# A nanobody against an SMI1/KNR4 family protein

The starting design is a nanobody that lays its CDR3 loop along a strand of its target, an SMI1/KNR4 family protein from Gammaproteobacteria. All structures and binding outcomes here are computed, not measured.

Target: MPQGIRVFAKEFLVENYDCSEYLSKYEGGYYDNEACLQLLLPISEVAIDTKHQHLVIGHAGSDGIEFCYRIHKPGVWVFYPIEFEFQMVAANIGQLIEGWCNGTIKV

Starting design: EVQVVESGGGLVQPGGSLRLSCAASGFTKIQRFVQAAWYRQAPGNQHERVAIIASDGSTIYRDSVKGRFTISRDNAKNTGYLQMNSLKSEDTAVYYCATTAKYLGGLGLKIKYWGQGTQVTVSS

In silico complex, binder last:
Amino acid sequence: MPQGIRVFAKEFLVENYDCSEYLSKYEGGYYDNEACLQLLLPISEVAIDTKHQHLVIGHAGSDGIEFCYRIHKPGVWVFYPIEFEFQMVAANIGQLIEGWCNGTIKV
Amino acid sequence: EVQVVESGGGLVQPGGSLRLSCAASGFTKIQRFVQAAWYRQAPGNQHERVAIIASDGSTIYRDSVKGRFTISRDNAKNTGYLQMNSLKSEDTAVYYCATTAKYLGGLGLKIKYWGQGTQVTVSS
């Protein structure tokens, strides 16, 4: 089955998560030096979480709050694992990083 | 398709012990285990992470369970375990297992699979 060896290419992620900005600009991750926080993960640490079919691309700290894309939904989201709730926080990653760094986006 | 199934929950008195199991099946030949974790949720409370075990055998525990709980894994059986000793009433919760595997090709995509939960009740 040759199809099984190609199954998790960038095209699969883009088709399901609309994550082309992450893959093109941030696949190496993003470290926020002022907060001493790896805000976005490198691609080797990105994961699909099957509970809600969301693509985890970052963390907001040690409390388990995740930055993610949601399957077939636009925007960049926060998942609150304690509340099991999603909140859209930005239209795209550029807006997330800008808002995080200037304090207008908080989790 | 991958399935994760918890078992071993039940009713136990304070000070007692339980061993939870997390059986994972259906991985393809190009998937490899990365880590397993146990979470719990008590009524009226939020989910919290209890313990993690990684493929290299390293472990991390929530402070409130250190010394009482032990996470382990039998890689041949694709089964994880949570040994819970010296149980307290505050350990009462539904316990969930999550197992993460990665694909060995392409992007090396990770997938985190969740089980349905198993009830643990600590009551006199």
């Amino acid at each position: 089955m040759p199809q099984g060896i190609r199954v998790f290419a960038k095209e699969f992620l883009v088709e399901n998560y609309d994550c082309s900005e992450y893959l093109s600009k941030y696949e190496g991750g993003y470290y926020d030096n002022e907060a001493c926080l790896q805000l976005l993960l490198p691609i080797s640490e990105v994961a699909i979480d099957t509970k809600h079919q969301h693509l985890v691309i970052g963390h907001a700290g040690s409390d388990g709050i995740e930055f993610c894309y949601r399957i077939h939904k636009p925007g960049v989201w926060v998942f609150y694992p304690i509340e099991f709730e999603f909140q859209m926080v930005a239209a795209n990653i550029g807006q997330l990083i800008e808002g995080w760094c200037n304090g207008t986006i908080k989790v | 398709e991958v399935q994760v199934v918890e078992s071993g929950g039940g009713l136990v008195q304070p000070g007692g012990s339980l061993r939870l199991s997390c059986a994972a099946s259906g991985f393809t030949k190009i998937q490899r285990f990365v880590q397993a974790a146990w979470y719990r949720q008590a009524p009226g409370n939020q989910h919290e992470r209890v313990a993690i075990i990684a493929s290299d055998g390293s472990t991390i525990y929530r402070d409130s369970v250190k010394g009482r709980f032990t996470i382990s894994r039998d890689n041949a059986k694709n089964t994880g375990y949570l040994q819970m000793n010296s149980l307290k009433s505050e350990d009462t919760a539904v316990y969930y297992c999550a197992t993460t595997a990665k694909y060995l090709g392409g992007l090396g995509l990770k997938i985190k699979y969740w089980g349905q939960g198993t009830q643990v009740t600590v009551s006199s």

Numbering is sequential along each chain, with no antibody scheme. The CDR3 backbone hydrogen-bonds with target Ile48 and Thr50, and several of its side chains gather around target Phe8. The framework adds contacts near target Asp49 and Ile82. Each design is made from, and compared with, the best so far, called the reference. Swaps are always in the binder.

## CDR3 along the target strand

The first design combines A54E and Y103V. Ala54, in CDR2, has no stable contact, while Tyr103, in CDR3, rests on target Phe8. The predicted change in binding is a decrease. No reliable pose emerges, so neither swap can be singled out.

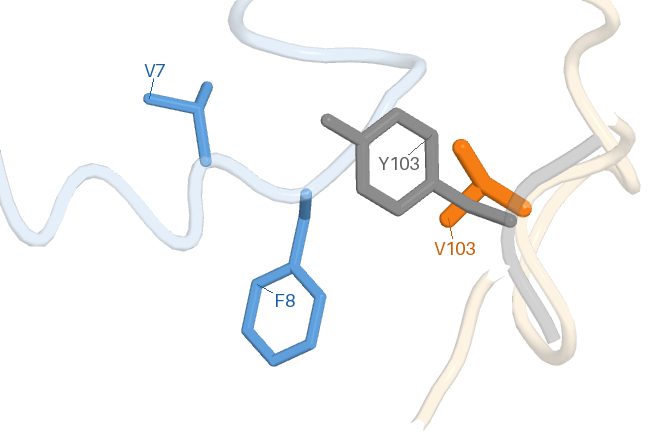
Y103V near target Val7 and Phe8, with the old side chain gray, the new one orange and the target's residues blue. Here and below, any dashes link polar atoms that lie close in one sampled model; some don't hold up in repeat predictions, and the text doesn't count them.

Next come I30V, L107W and K110N. Ile30, in CDR1, grazes target Gly4, and Leu107 lies against target Ala9, Lys10 and Leu13. Lys110 forms a salt bridge with target Glu45 and pairs backbones with Ile48. Once these swaps are introduced, the modelled interaction weakens sharply, and the pose is uncertain. Crowding by tryptophan or loss of the positive charge could be responsible.

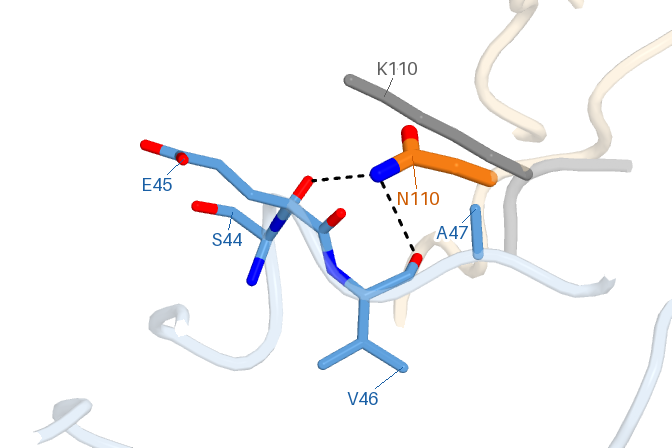
K110N beside target Ser44, Glu45, Val46 and Ala47.

Y103F and Y113K replace tyrosines that touch target Phe8 and Thr50, respectively. Following these swaps, the target is predicted to be bound far worse than by the reference. The binder cannot be placed reliably. Position 103 loses only a hydroxyl, so trading a ring for a charge at 113 seems the likelier cause.

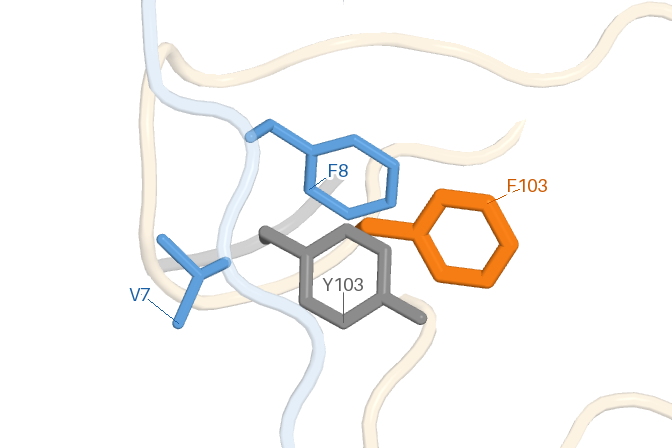
Y103F beside target Val7 and Phe8.

K110R, I111L and K112R alter consecutive residues. Lys110 pairs with target Glu45, Ile111 touches target Phe8, and Lys112 lies on target Asp49 while its backbone bonds to Ile48 and Thr50. This form is predicted to perform better than the reference, and it takes that role.

The pose shifts, but the backbone pairing survives. Arg110 exchanges the salt bridge for a hydrogen bond to the backbone of target Ser44. Leu111 reaches target Thr50 as well as Phe8, and Arg112 forms salt bridges with target Asp49 and Glu66. The segment may fit the strand better overall, though no single swap can take the credit.

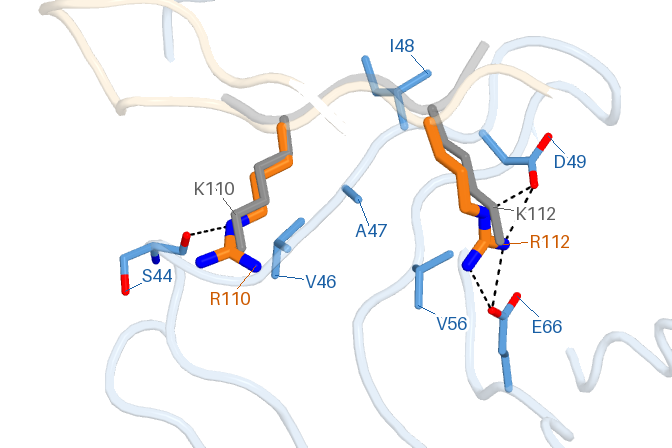
K110R and K112R with target residues including Ser44, Ile48, Asp49 and Glu66.

The next design carries L109N and Y113N. Leu109 sits among target Phe8, Leu13, Val46 and Ile48, and Tyr113 covers target Thr50. The computed change in binding is a large decrease, with no dependable pose. Small, polar asparagine is probably a poor substitute at either site, especially in the hydrophobic pocket around 109.

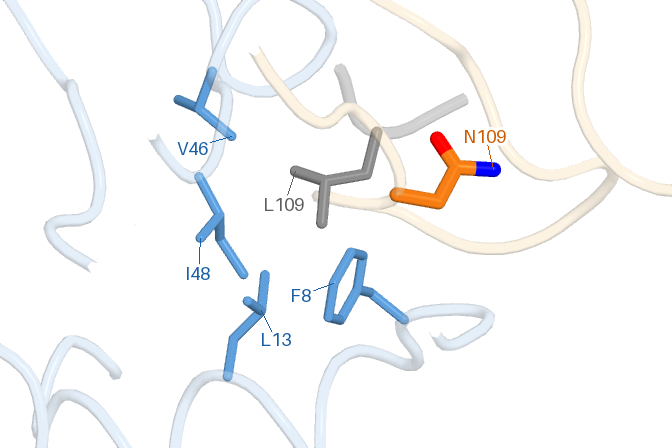
L109N among target Phe8, Leu13, Val46 and Ile48.

I30D, L111I and R112L come together. Ile30 brushes target Gln3, Leu111 touches target Phe8 and Thr50, and Arg112 bridges to target Asp49 and Glu66. With these swaps in place, the predicted interaction weakens greatly. The pose is unresolved, but leucine cannot pair with the two acids, which may account for part of the loss.

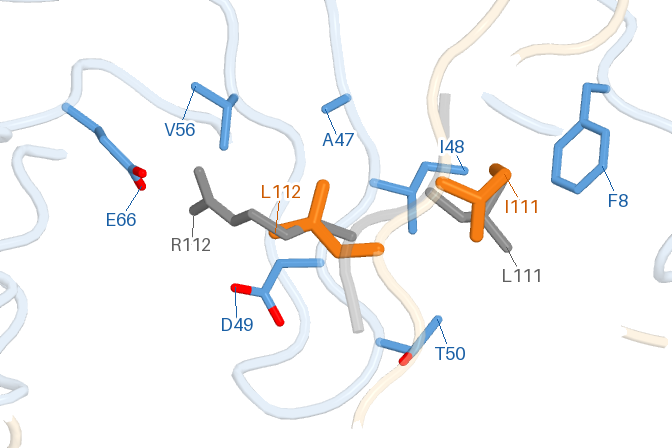
R112L and L111I with target residues including Phe8, Asp49, Thr50 and Glu66.

## The target's N-terminal segment and the interface rim

Y103V now appears alone, replacing the ring that rests on target Phe8. The target is expected to be bound better than by the reference, and the swap is carried forward. Val103 packs against target Val7, while binder Ile30 gains contact with target Ile5 and binder Leu107 with target Phe8. The smaller side chain may let the loops settle closer. Its earlier showing could reflect A54E or the different residues then at 110 to 112.

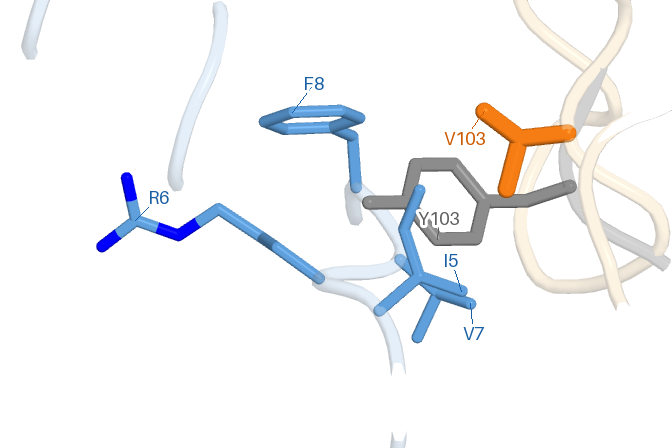
Y103V beside target Ile5, Arg6, Val7 and Phe8.

I30S, G105T and L111I follow. Ile30 touches target Ile5, Gly105 skims target Val7, and Leu111 contacts target Phe8, Ile48 and Thr50. In the prediction, this form performs worse than the reference. Thr105 hydrogen-bonds to the backbone of target Arg6, but Ser30 loses contact and Ile111 keeps only Phe8. Isoleucine's different branching or the loss of a flexible glycine may be the cost.

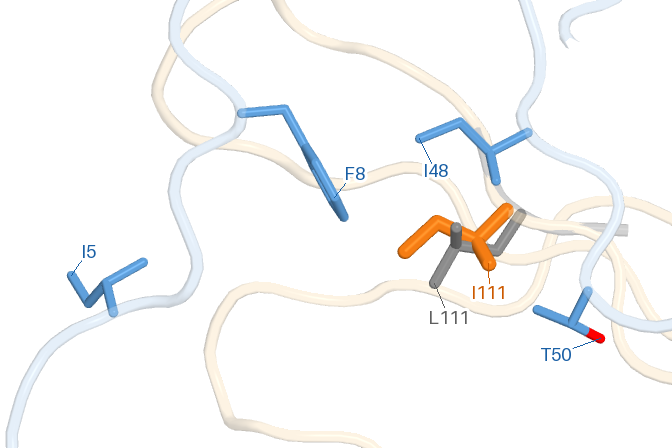
L111I among target Ile5, Phe8, Ile48 and Thr50.

I60D in CDR2 and T100E in CDR3 replace residues with no lasting target contact. The predicted change in binding is an increase, and both swaps join the reference. Asp60 still makes no steady contact, and Glu100 only grazes target Ala47. Binder Leu107 gains target Ile43, while binder Leu109 loses target Val46. These contacts do not explain the improvement.

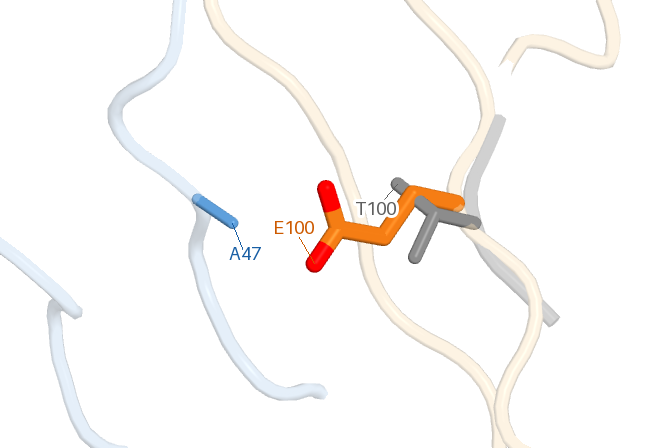
T100E near target Ala47.

I30S returns with A54R and T59I. Ile30 leans on target Ile5, while the two CDR2 residues have no regular partner. Once the swaps are introduced, the modelled interaction persists about unaltered, and the reference stays. None of the new residues holds a contact, suggesting that the one with Ile5 is dispensable.

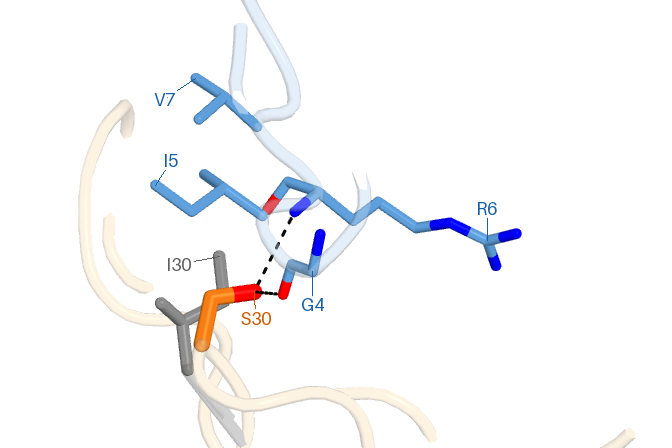
I30S near target Gly4, Ile5, Arg6 and Val7.

## The Phe8 patch and the adjoining strand

Another design pairs I30S with L109I. Ile30 again starts on target Ile5, and Leu109 on target Phe8, Leu13 and Ile48. The target is predicted to be bound about as well as by the reference, which is retained. Ser30 loses contact, and Ile109 trades target Leu13 for Ile43 and Val46. Binder Leu107 loses its backbone bond to target Phe8 and its packing with Ala9 and Ile43. The pocket appears to accept another hydrophobic shape.

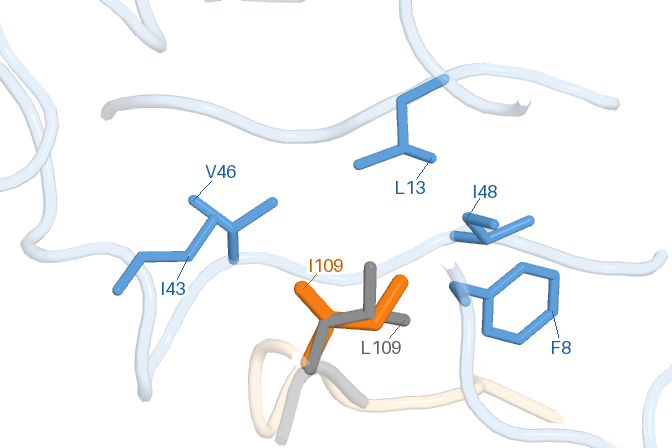
L109I among target Phe8, Leu13, Ile43, Val46 and Ile48.

Y113T alone replaces the ring over target Thr50. This form is computed to perform worse than the reference. Thr113 makes no stable contact, binder Arg110 loses its bond to target Ser44, and binder Leu111 leaves target Thr50. The tyrosine probably steadies the whole segment, consistent with the designs carrying lysine or asparagine here.

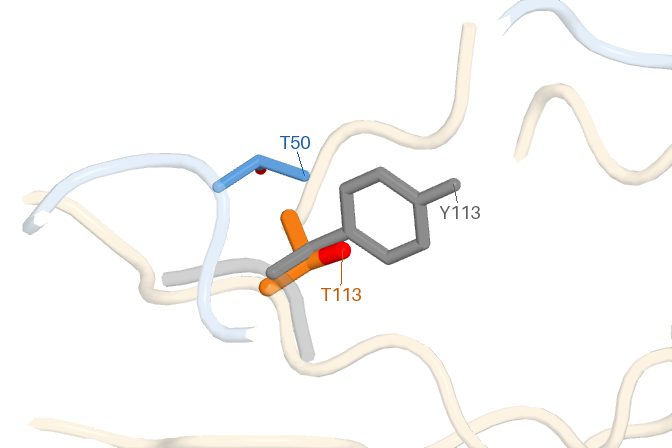
Y113T beside target Thr50.

G106I adds a side chain where glycine lightly touches target Val7 and Phe8. Predicted binding decreases. Ile106 reaches target Ile5, but the backbone bond between binder Leu107 and target Phe8 disappears. Designs with little predicted change also lose that bond, so glycine's conformational freedom may matter more.

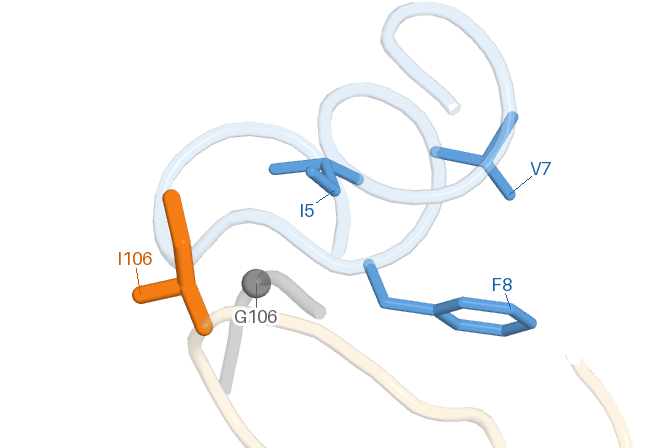
G106I near target Ile5, Val7 and Phe8.

V103I enlarges a residue that now touches target Val7 and Phe8. With it, the modelled interaction stays about the same, and valine is kept. Ile103 contacts only Phe8, and binder Leu107 loses its backbone bond to target Phe8 and its contact with Ile43. The site seems to tolerate either branched aliphatic residue.

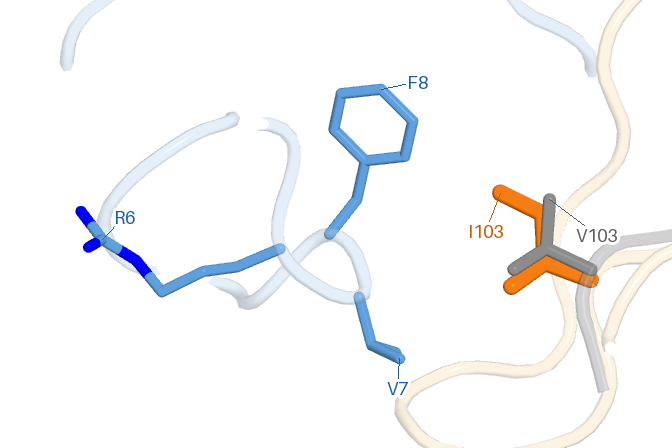
V103I beside target Arg6, Val7 and Phe8.

R112K restores the starting residue where arginine forms salt bridges with target Asp49 and Glu66. Following this swap, the target is predicted to be bound better, making this design the reference. Lys112 keeps the backbone bonds and the Glu66 bridge but gives up Asp49. In the framework, Tyr39 gains contact with target Ile82, and His47 gains packing with target Tyr80 and a backbone hydrogen bond to Glu83. Lysine may supply the charge while letting the framework sit closer, so the earlier triple swap need not have owed its gain to Arg112.

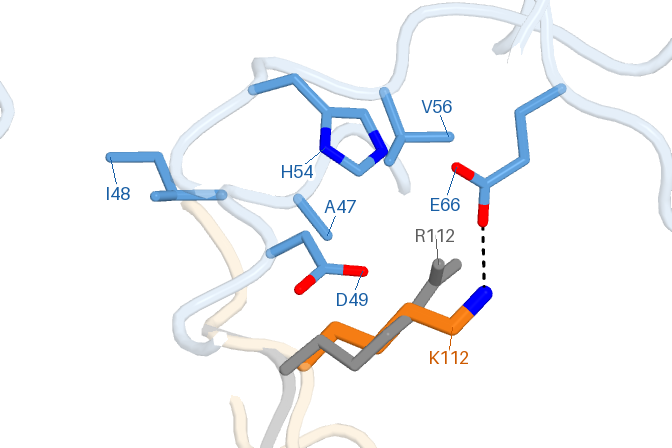
R112K with target residues including Ile48, Asp49 and Glu66.

L107V and L109Y change two leucines that share target Phe8 and Leu13. Leu107 also touches target Ala9 and Lys10, and Leu109 target Val46 and Ile48. This form is predicted to perform on a par with the reference and is not kept. Val107 bonds backbone to backbone with target Phe8 and touches Lys10 and Ile43. Tyr109 retains most of the pocket contacts and hydrogen-bonds to the backbone of target Val7. Binder Arg49 gains a bond to target Asp63, while binder Leu111 loses target Phe8, so gains and losses may cancel.

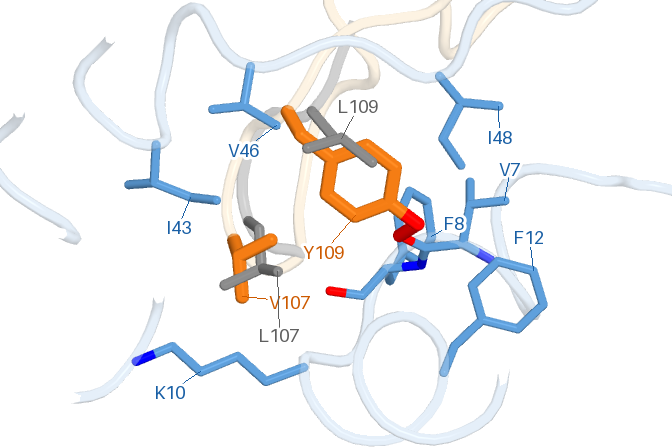
L107V and L109Y with target residues including Val7, Phe8, Lys10, Ile43 and Ile48.

## The whole interface

The best design carries I60D, T100E, Y103V, K110R and I111L. It is predicted to bind far better than the start, with a confidently modelled interface.

Final design: EVQVVESGGGLVQPGGSLRLSCAASGFTKIQRFVQAAWYRQAPGNQHERVAIIASDGSTDYRDSVKGRFTISRDNAKNTGYLQMNSLKSEDTAVYYCATEAKVLGGLGLRLKYWGQGTQVTVSS

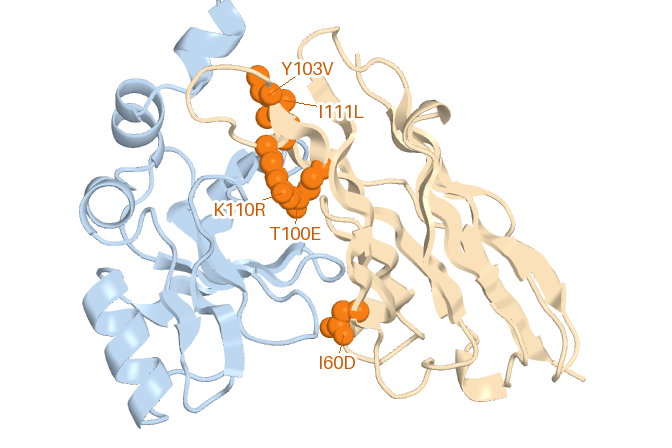
The final complex, with the target pale blue, the binder pale orange and side chains that differ from the start as orange spheres.

The predictions favor a binder whose residues 110 to 112 pair backbones with target Val46, Ile48 and Thr50. The best side-chain combination there is arginine at 110, leucine at 111 and lysine at 112, the last facing target Glu66. Binder positions 107 and 109 suit hydrophobic residues around target Phe8, with some freedom of shape. Position 103 suits valine or isoleucine, 106 glycine and 113 tyrosine. Framework Tyr39, Gln41, His47, Tyr96 and Trp114 surround target Ile82, and binder Arg62 pairs with target Asp63, though no swap tests these. The acidic pair at 60 and 100 is favored for unclear reasons.

The predictions disfavor removing the ring at 113 or putting a bulky branched residue at 106. Less certainly, since those swaps come in combinations, they also disfavor tryptophan at 107, a small polar residue at 109, isoleucine at 111 and loss of the positive charge at 110 or 112.